A binder for this site on a CBS domain-containing protein from Bacteroidota has to accommodate a chemically mixed surface. Aliphatic side chains and exposed backbone lie between a helix rich in glutamate and an acidic loop, with lysines nearby, and any polar group stripped of water on binding needs a new partner. The binder is a 124-residue nanobody (VHH), numbered sequentially along its chain rather than by an antibody scheme. Every structure and binding outcome described here is computed, not measured.

Target sequence: MNFTPKRVLENPHDVKPYPSVEQYMTKQLIVFTPEQNIEEAMEVLVEKKISGAPVVNEDGDLVGMLSEKDCLHVILESRYLNYPASQGKVRDYMTKAVSSISSDKDVVEVAMLFENSSFRRYPITKNGKLIGQVSRRDILRAAVDLSSTTW

Starting nanobody: QVQLQQSGGGLVQAGGSLRLSCAASGRTSDIYAVGWFRQAPGKEREFVGGIFWSDGSTTYADSVRGRFTISRDDAKATVYLQMNSLKPEDTAVYYCATTSYYSRNLGGIPYSIWGQGTQVTVSS

The two are predicted to dock like this:
């Protein structure tokens, strides 16, 4: 008797696109550089109460991630392995294989990535350049905003 | 978004002083730091010094430490580079730039918004 309205099944003229991840990402980031002293980087992680941060070069390329786990290797090498603890650099300890998200993803695509991974956050890149970071909380905020739309 | 307008500069004799200005307008709440850079002809751009937007703390390249001072006028959203005891080696185009990134290595991070540049020429 009653038809289901076609508006959700039609072309995009009837449905607004999902917001870009850029709309919800954090643009003001704590970052490290590859040449930065590793002990200084450890102080920043402790002071800022963060578990890790992206490593970026002067050109803006995302070249790694430095985590508190990476930094614990510094302590183990210097104290228990009798390894010289002098002037180590972030590049010597950082994780180079970084999982990042392209800036052209929408918030639903990013939500699906979080559902299928253990990562709590992803760096966002555009043409290999770091432009921001997104967390599960950012995506939750997007979901709340979408659910507040009524018809 | 942030826009930067530079002013100051010019010709000065060695030993003299100049003051450069970098006025920020627009979405200045996105600024973590302002950096000063310079580029001499045929040379790579080099970091001169920077100032953190929130607390006004500063850092300087070794080549200018003790001679250059960076300051900020909060009311005008303007950053200044006071250059004293100028040397011919200081001759360059000077740029201010902003970053939304926090790092203790202000010279090694990317800057996204750049001023137009101001020529400084120091004669012997």
């Amino acid at each position: 008797m009653n038809f289901t309205p076609k508006r959700v099944l039609e072309n995009p003229h009837d449905v607004k696109p999902y917001p870009s991840v850029e709309q919800y990402m954090t643009k003001q980031l704590i970052v490290f550089t590859p040449e930065q002293n590793i002990e200084e980087a450890m102080e920043v992680l402790v002071e800022k109460k963060i578990s890790g941060a992206p490593v970026v070069n002067e050109d803006g390329d995302l070249v790694g991630m430095l985590s508190e786990k990476d930094c614990l290797h510094v302590i183990l090498e210097s104290r228990y392995l009798n390894y010289p603890a002098s002037q180590g650099k972030v590049r010597d300890y950082m994780t180079k294989a970084v999982s990042s998200i392209s800036s052209d993803k929408d918030v639903v695509e990013v939500a699906m990535l979080f559902e299928n991974s253990s990562f709590r956050r992803y760096p966002i890149t555009k043409n290999g350049k770091l432009i921001g970071q997104v967390s599960r909380r950012d995506i939750l905020r997007a979901a709340v905003d979408l659910s507040s739309t009524t018809w | 978004q942030v826009q930067l307008q530079q002013s100051g500069g010019g010709l000065v004799q060695a030993g003299g002083s100049l003051r450069l200005s970098c006025a920020a307008s627009g979405r200045t709440s996105d600024i973590y730091a302002v950096g000063w850079f310079r580029q001499a002809p045929g040379k790579e751009r080099e970091f001169v010094g920077g100032i953190f937007w929130s607390d006004g703390s500063t850092t300087y390249a070794d080549s200018v430490r003790g001679r250059f001072t960076i300051s900020r006028d909060d009311a005008k959203a303007t950053v200044y580079l006071q250059m004293n005891s100028l040397k011919p080696e200081d001759t360059a185009v000077y740029y201010c730039a902003t970053t939304s990134y926090y790092s203790r290595n202000l010279g090694g991070i990317p800057y996204s918004i750049w001023g137009q540049g101001t020529q400084v020429t120091v004669s012997s």

In the starting model, the binder's CDR3 supplies most of the interface. Its Ser100 and Tyr102 pair with the target backbone at Leu29 and Val31, while Tyr101 lies on a hydrophobic patch, Arg104 reaches the helix and Pro110 sits by the acidic loop. In CDR1, the binder's Ser29 and Asp30 form backbone hydrogen bonds to the target's Gln28. Each step mutates the baseline, meaning the best design so far.

In step 1, what S100T, R104V and P110G together do to predicted binding is weaken it severely. The variant has no reliable placement on the target. In the baseline, Ser100 hydrogen-bonds to the target backbone at Lys27 and Leu29, Arg104 forms salt bridges with the target's Glu43 and Glu47, and Pro110 rests on the target's Val56 and Gly60. Valine cannot pair with those glutamates, threonine adds a branch close to the backbone, and glycine makes a loop more flexible. Any of these could contribute, and the starting design remains the baseline.

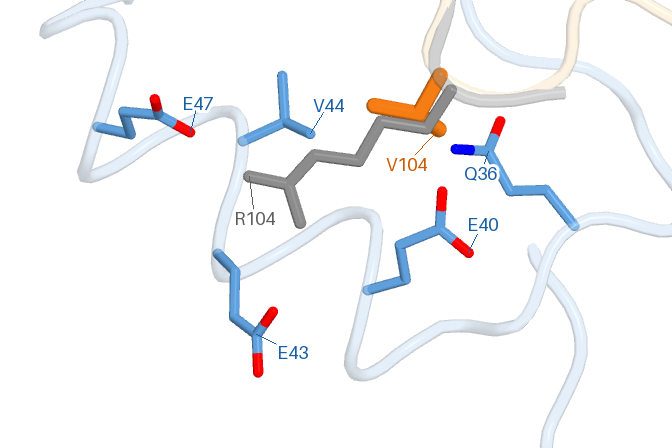
R104V near the target's Glu40, Glu43, Val44 and Glu47, with the variant overlaid on the earlier pose, the old side chain gray, the new one orange and target residues blue. Only one of the repeated predictions is pictured each time, with dashes for its possible hydrogen bonds; only those that persist from model to model count as bonds in the text.

Once Y101E is made in step 2, the modelled interaction is badly undermined. The binder's Tyr101 covers the target's Leu29, Val31, Val56 and Leu130 and hydrogen-bonds to the Leu130 backbone, whereas the glutamate variant finds no convincing pose. The probable cause is that a carboxylate is costly to bury among aliphatic side chains and cannot replace the ring's surface. The mutation is discarded.

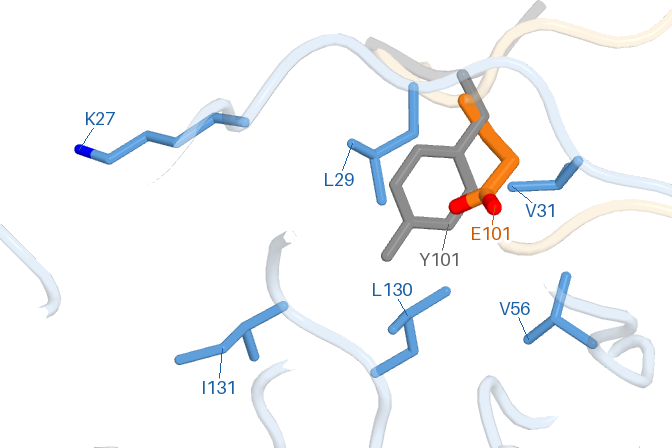
Y101E overlaid on the earlier pose, beside the target's Leu29, Val31, Val56 and Leu130.

Step 3 combines Y101F, Y102W and P110Y, and this variant's affinity is estimated to be higher than the baseline's. Phe101 covers the same hydrophobic patch without the hydroxyl's hydrogen bond. Trp102 keeps the backbone pairing and the contacts with the target's Ile30 and Lys48, and its larger ring also reaches Val44. Tyr110 gives up the target's Val56 but lies along Glu58, Asp59 and Gly60.

Elsewhere, the binder's Ile31 gains a backbone hydrogen bond to the target's Gln28, while its Asn105 and Gly108 lose their bonds to the target's Thr33 and Glu58, respectively. Broader aromatic packing may outweigh these losses, although the step cannot apportion credit. All three mutations enter the baseline.

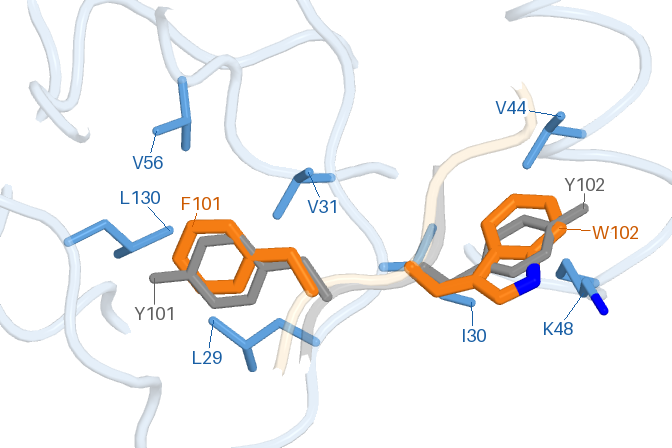
Y102W and Y101F among the target's Leu29, Ile30, Val31, Val44, Lys48, Val56 and Leu130.

In step 4, the S103N change seems to help predicted binding. The binder's Ser103 only grazes the target's Val31 and Gln36, but Asn103 hydrogen-bonds to the Val31 backbone and to Gln36. The longer side chain, with an amide that can both donate and accept, apparently reaches partners that serine cannot engage. Asn103 is carried forward.

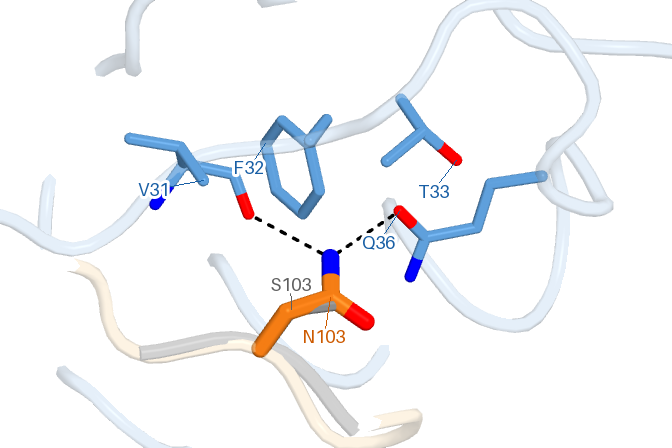
S103N beside the target's Val31, Phe32, Thr33 and Gln36.

The Y110G change in step 5 hurts binding in the prediction. Where Tyr110 lies against the target's Glu58, Asp59 and Gly60, glycine makes only faint contact. The binder's Phe101 also loses its contact with the target's Leu29, and Arg104 its salt bridge to Glu43, which suggests that the tyrosine helps seat the whole of CDR3. The baseline keeps Tyr110.

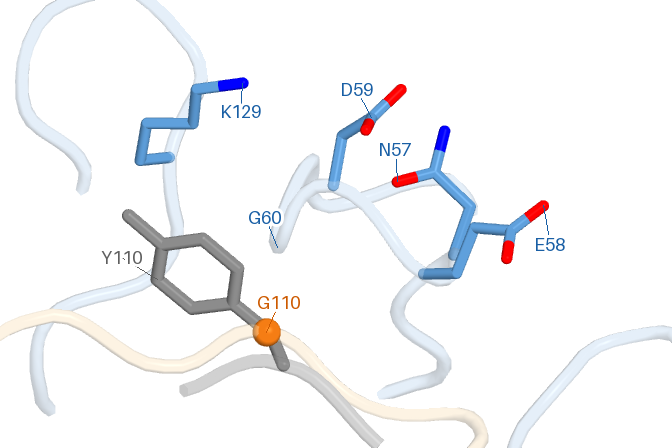
Y110G next to the target's Asn57, Glu58, Asp59 and Gly60.

The likely effect of S100T, W102Y and N103S in step 6 is that binding gets much weaker. Thr100 lacks serine's hydrogen bonds to the target's Lys27 and Leu29. Tyr102 retains the backbone pairing and the target's Ile30 but loses Val44 and Lys48, and Ser103 gives up the bonds made by asparagine. The binder's Asp30 gains a backbone hydrogen bond to the target's Gln28, evidently too little to compensate. Only the serine–asparagine exchange has been tested alone, so the remaining blame cannot be divided. The variant is set aside.

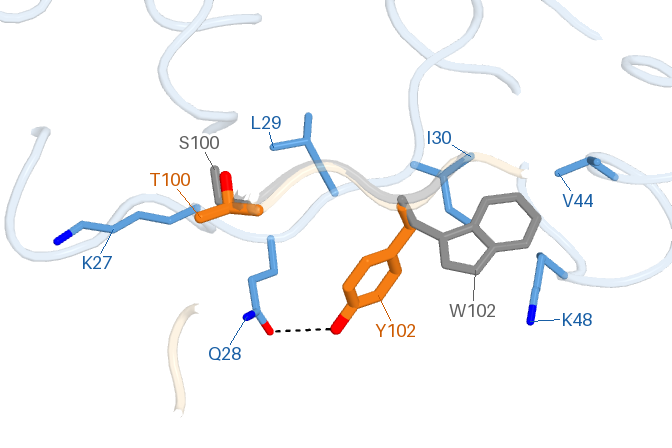
W102Y and S100T with the target's Lys27, Gln28, Leu29, Ile30, Val44 and Lys48.

In step 7, what S100D, R104K and I109V do to computed binding is weaken it sharply. No dependable pose emerges. Aspartate puts a negative charge where Ser100 bonds to the target's Lys27 backbone. Lysine preserves the charge of Arg104 but lacks the broad guanidinium group, which may matter for spanning the target's Glu43 and Glu47. The binder's Ile109 has only a marginal contact with the target's Thr33 to lose. None of these mutations is kept.

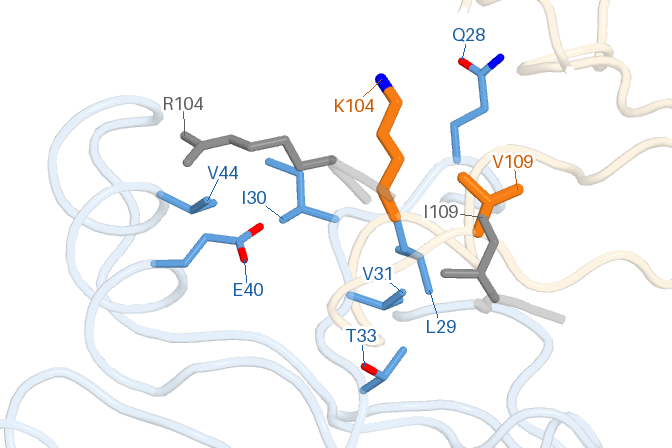
R104K and I109V overlaid on the earlier pose, with the target's Val31, Thr33, Glu40 and Val44.

Once I109V is made alone in step 8, the predicted interaction is preserved as in the baseline. A glancing contact with the target's Thr33 gives way to an equally faint one with Val31. The loss in step 7 therefore probably stems from S100D, R104K or both. With no gain, Ile109 stays.

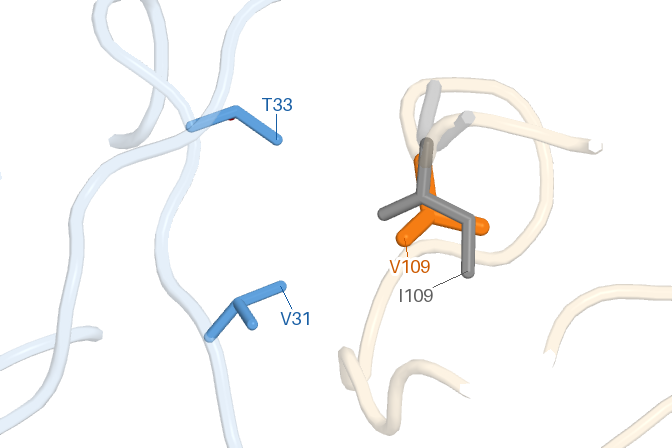
I109V near the target's Val31 and Thr33.

In step 9, the S29T variant's affinity is estimated to be close to the baseline's. The binder's residue 29 bonds to the target's Gln28 through its backbone, and threonine does so just as serine does. The extra methyl group finds no new partner, and the baseline is unchanged.

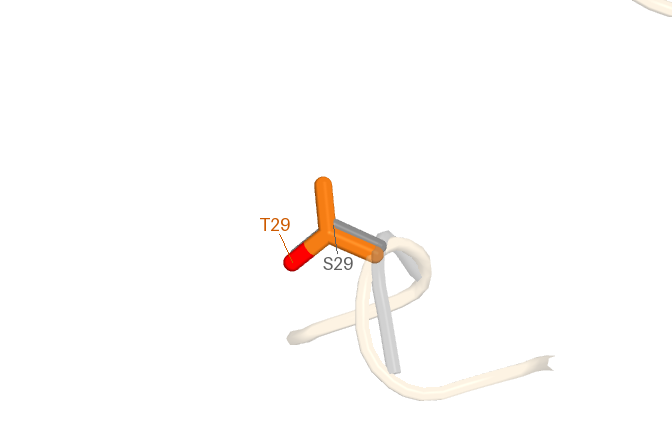
S29T in the binder, with no target residue near enough to be drawn.

The W102F change in step 10 seems to hurt considerably in the model. Phe102 only brushes the target's Leu29, Ile30 and Val31, losing both the backbone pairing and the reach to Val44 and Lys48. The binder shifts, its Tyr32 leaves the target's Gln28, and Arg104 loses the target's Glu40 and Glu43. An aromatic ring alone thus appears insufficient, and the larger indole may be what holds the loop in register. Trp102 is retained.

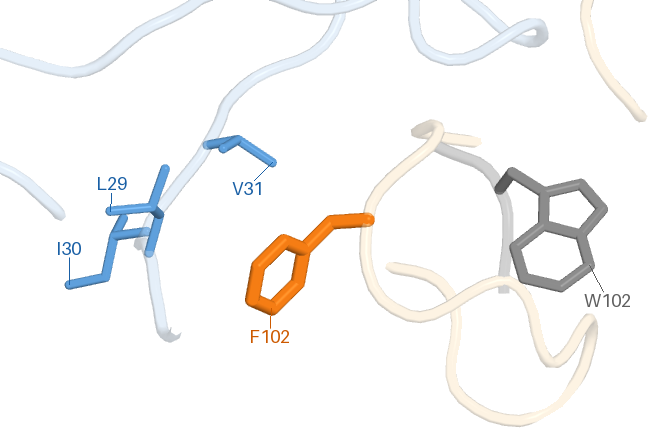
W102F with the old binder overlaid on the new pose, beside the target's Leu29, Ile30 and Val31.

The S29A change in step 11 is neutral for predicted binding. Alanine keeps the backbone hydrogen bond to the target's Gln28, so the serine hydroxyl appears dispensable. The baseline continues with Ser29.

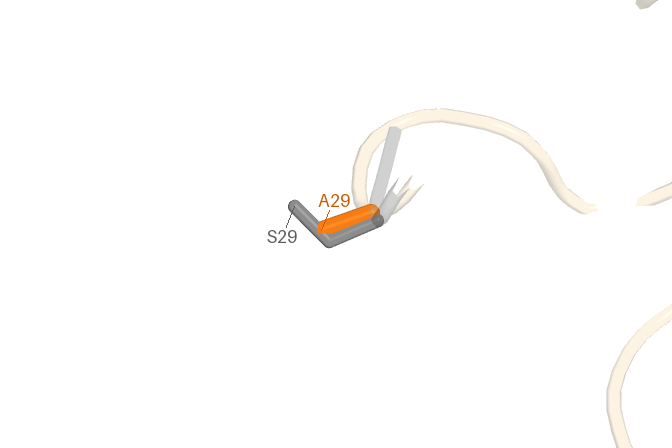
S29A in the binder, with no target residue within drawing range.

The likely effect of Y32N in step 12 is that binding gets stronger. The binder's Tyr32 rests against the target's Gln28, whereas Asn32 makes only light contact with Gln28 and Leu29. These contacts do not explain the gain. A smaller side chain might let the neighbouring loops settle more comfortably, but that is conjecture. Asn32 joins the baseline.

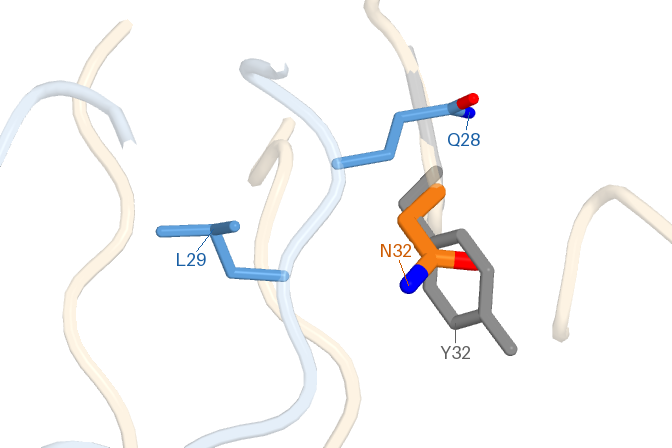
Y32N beside the target's Gln28 and Leu29.

In step 13, what W102L does to modelled binding is weaken it greatly. Leu102 contacts the target's Gln28, Leu29 and Ile30 and still pairs with the Leu29 backbone, but the bond to Val31 and the packing against Val44 and Lys48 are gone. Like phenylalanine, leucine is hydrophobic yet seems too small to bridge from Ile30 to the helix. It is not adopted.

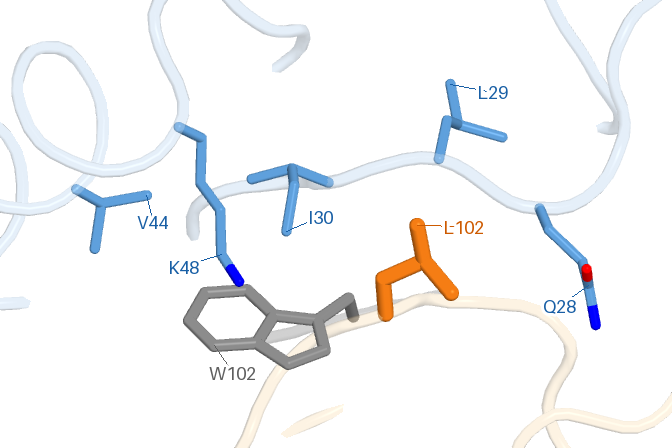
W102L with the target's Gln28, Leu29, Ile30, Val44 and Lys48.

Once S29T is made in step 14, now alongside Asn32, the computed interaction stays about as in the baseline. This time the backbone hydrogen bond to the target's Gln28 fades to a slight touch, which suggests that this bond contributes little. The binder keeps Ser29.

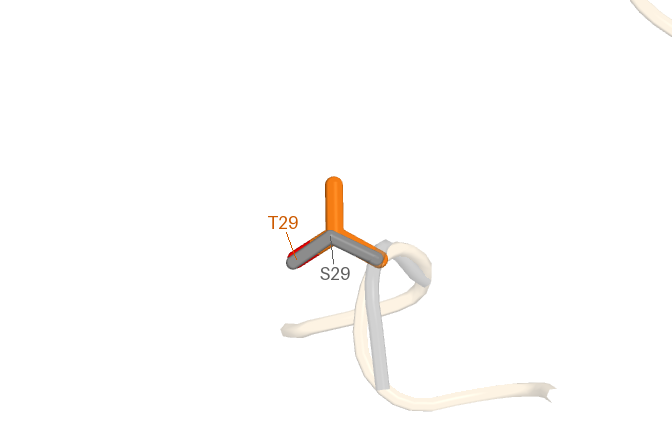
S29T in the binder, shown without target residues because none is close enough.

In step 15, the I31K variant's affinity is estimated to be far below the baseline's. The binder's Ile31 makes a backbone hydrogen bond to the target's Gln28, while Lys31 has no persistent target contact and the pose shifts. The binder's Arg27 moves away from the target's Lys27, but relieving that like-charge pairing does not rescue the variant. Because the lost bond involves the backbone, the isoleucine side chain may act indirectly, by shaping CDR1. Ile31 remains.

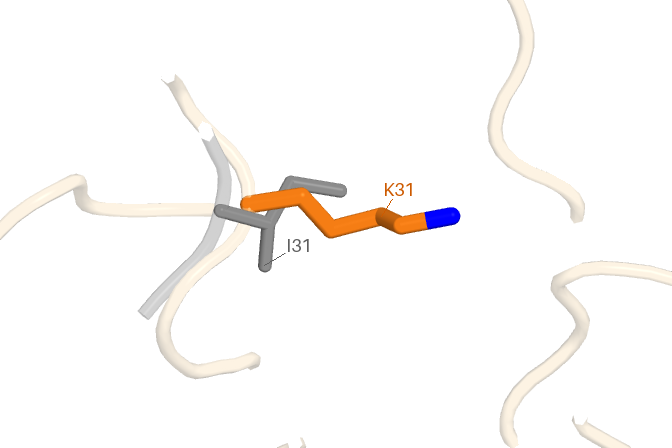
I31K with the old binder overlaid on the new pose and no target residue close enough to draw.

The Y110K change in step 16 seems to hurt predicted binding substantially. Lys110 still lies against the target's Asp59 and Gly60, but it loses Glu58 and forms no salt bridge despite the acidic surroundings. This loop appears to favor a broad ring over a complementary charge, although the contacts do not explain why lysine costs more than glycine did in step 5. Tyr110 is kept.

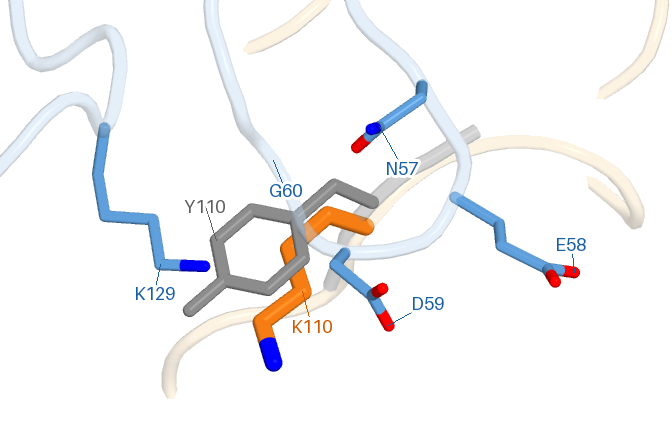
Y110K beside the target's Asn57, Glu58, Asp59, Gly60 and Lys129.

The D30Y change in step 17 hurts computed binding severely. In the baseline, the binder's Asp30 forms a salt bridge with the target's Lys27, and with tyrosine the binder has no credible placement. Lost charge pairing is a plausible cause, particularly with the binder's own Arg27 near that lysine, though the ring's bulk may also matter. The mutation is dropped.

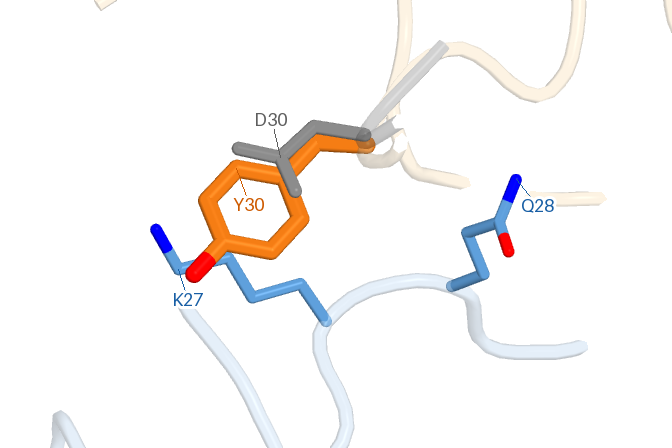
D30Y overlaid on the earlier pose, near the target's Lys27 and Gln28.

The likely effect of S29N, R104L and Y110F in step 18 is that binding gets far weaker. The model yields no trustworthy pose. Leucine cannot reproduce the salt bridges from Arg104 to the target's Glu43 and Glu47, making it the leading suspect, since position 29 has tolerated other residues and Phe110 retains a ring. None of the three is tested alone, however, and the baseline stands.

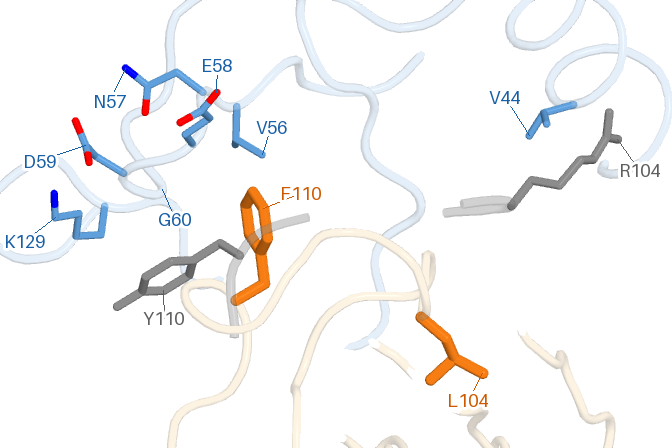
Y110F and R104L with the target's Val44, Val56, Glu58, Asp59 and Gly60.

The best design overall is the one from step 12, carrying Y32N, Y101F, Y102W, S103N and P110Y. It has a confidently modelled interface and is predicted to bind far better than the starting nanobody.

Final sequence: QVQLQQSGGGLVQAGGSLRLSCAASGRTSDINAVGWFRQAPGKEREFVGGIFWSDGSTTYADSVRGRFTISRDDAKATVYLQMNSLKPEDTAVYYCATTSFWNRNLGGIYYSIWGQGTQVTVSS

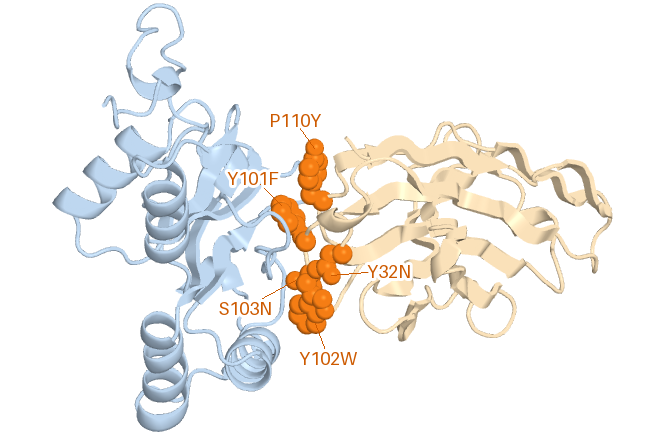
The whole final complex, with the target pale blue, the binder pale orange and the side chains that differ from the start as orange spheres.

For this target, the predictions favor a CDR3 that pairs with the backbone at Leu29 and Val31 and anchors side chains on either side of it. The binder's position 101 calls for an uncharged aromatic ring over the target's Leu29, Val31, Val56 and Leu130. Position 102 does best with tryptophan, which spans the target's Ile30, Val44 and Lys48. Position 103 prefers asparagine, bonding to the target's Val31 and Gln36, and position 110 suits tyrosine along the acidic loop. The binder's Ser100 and Arg104 are worth preserving for their backbone bonds and salt bridges, respectively, although every replacement that fared poorly was accompanied by other mutations.

In the binder's CDR1, the predictions favor Asp30 opposite the target's Lys27, isoleucine at 31, and asparagine over tyrosine at 32. Binder positions 29 and 109 tolerate the conservative changes tried. The substitutions to avoid, on this computed evidence, are glutamate at 101, phenylalanine or leucine at 102, glycine or lysine at 110, tyrosine at 30 and lysine at 31.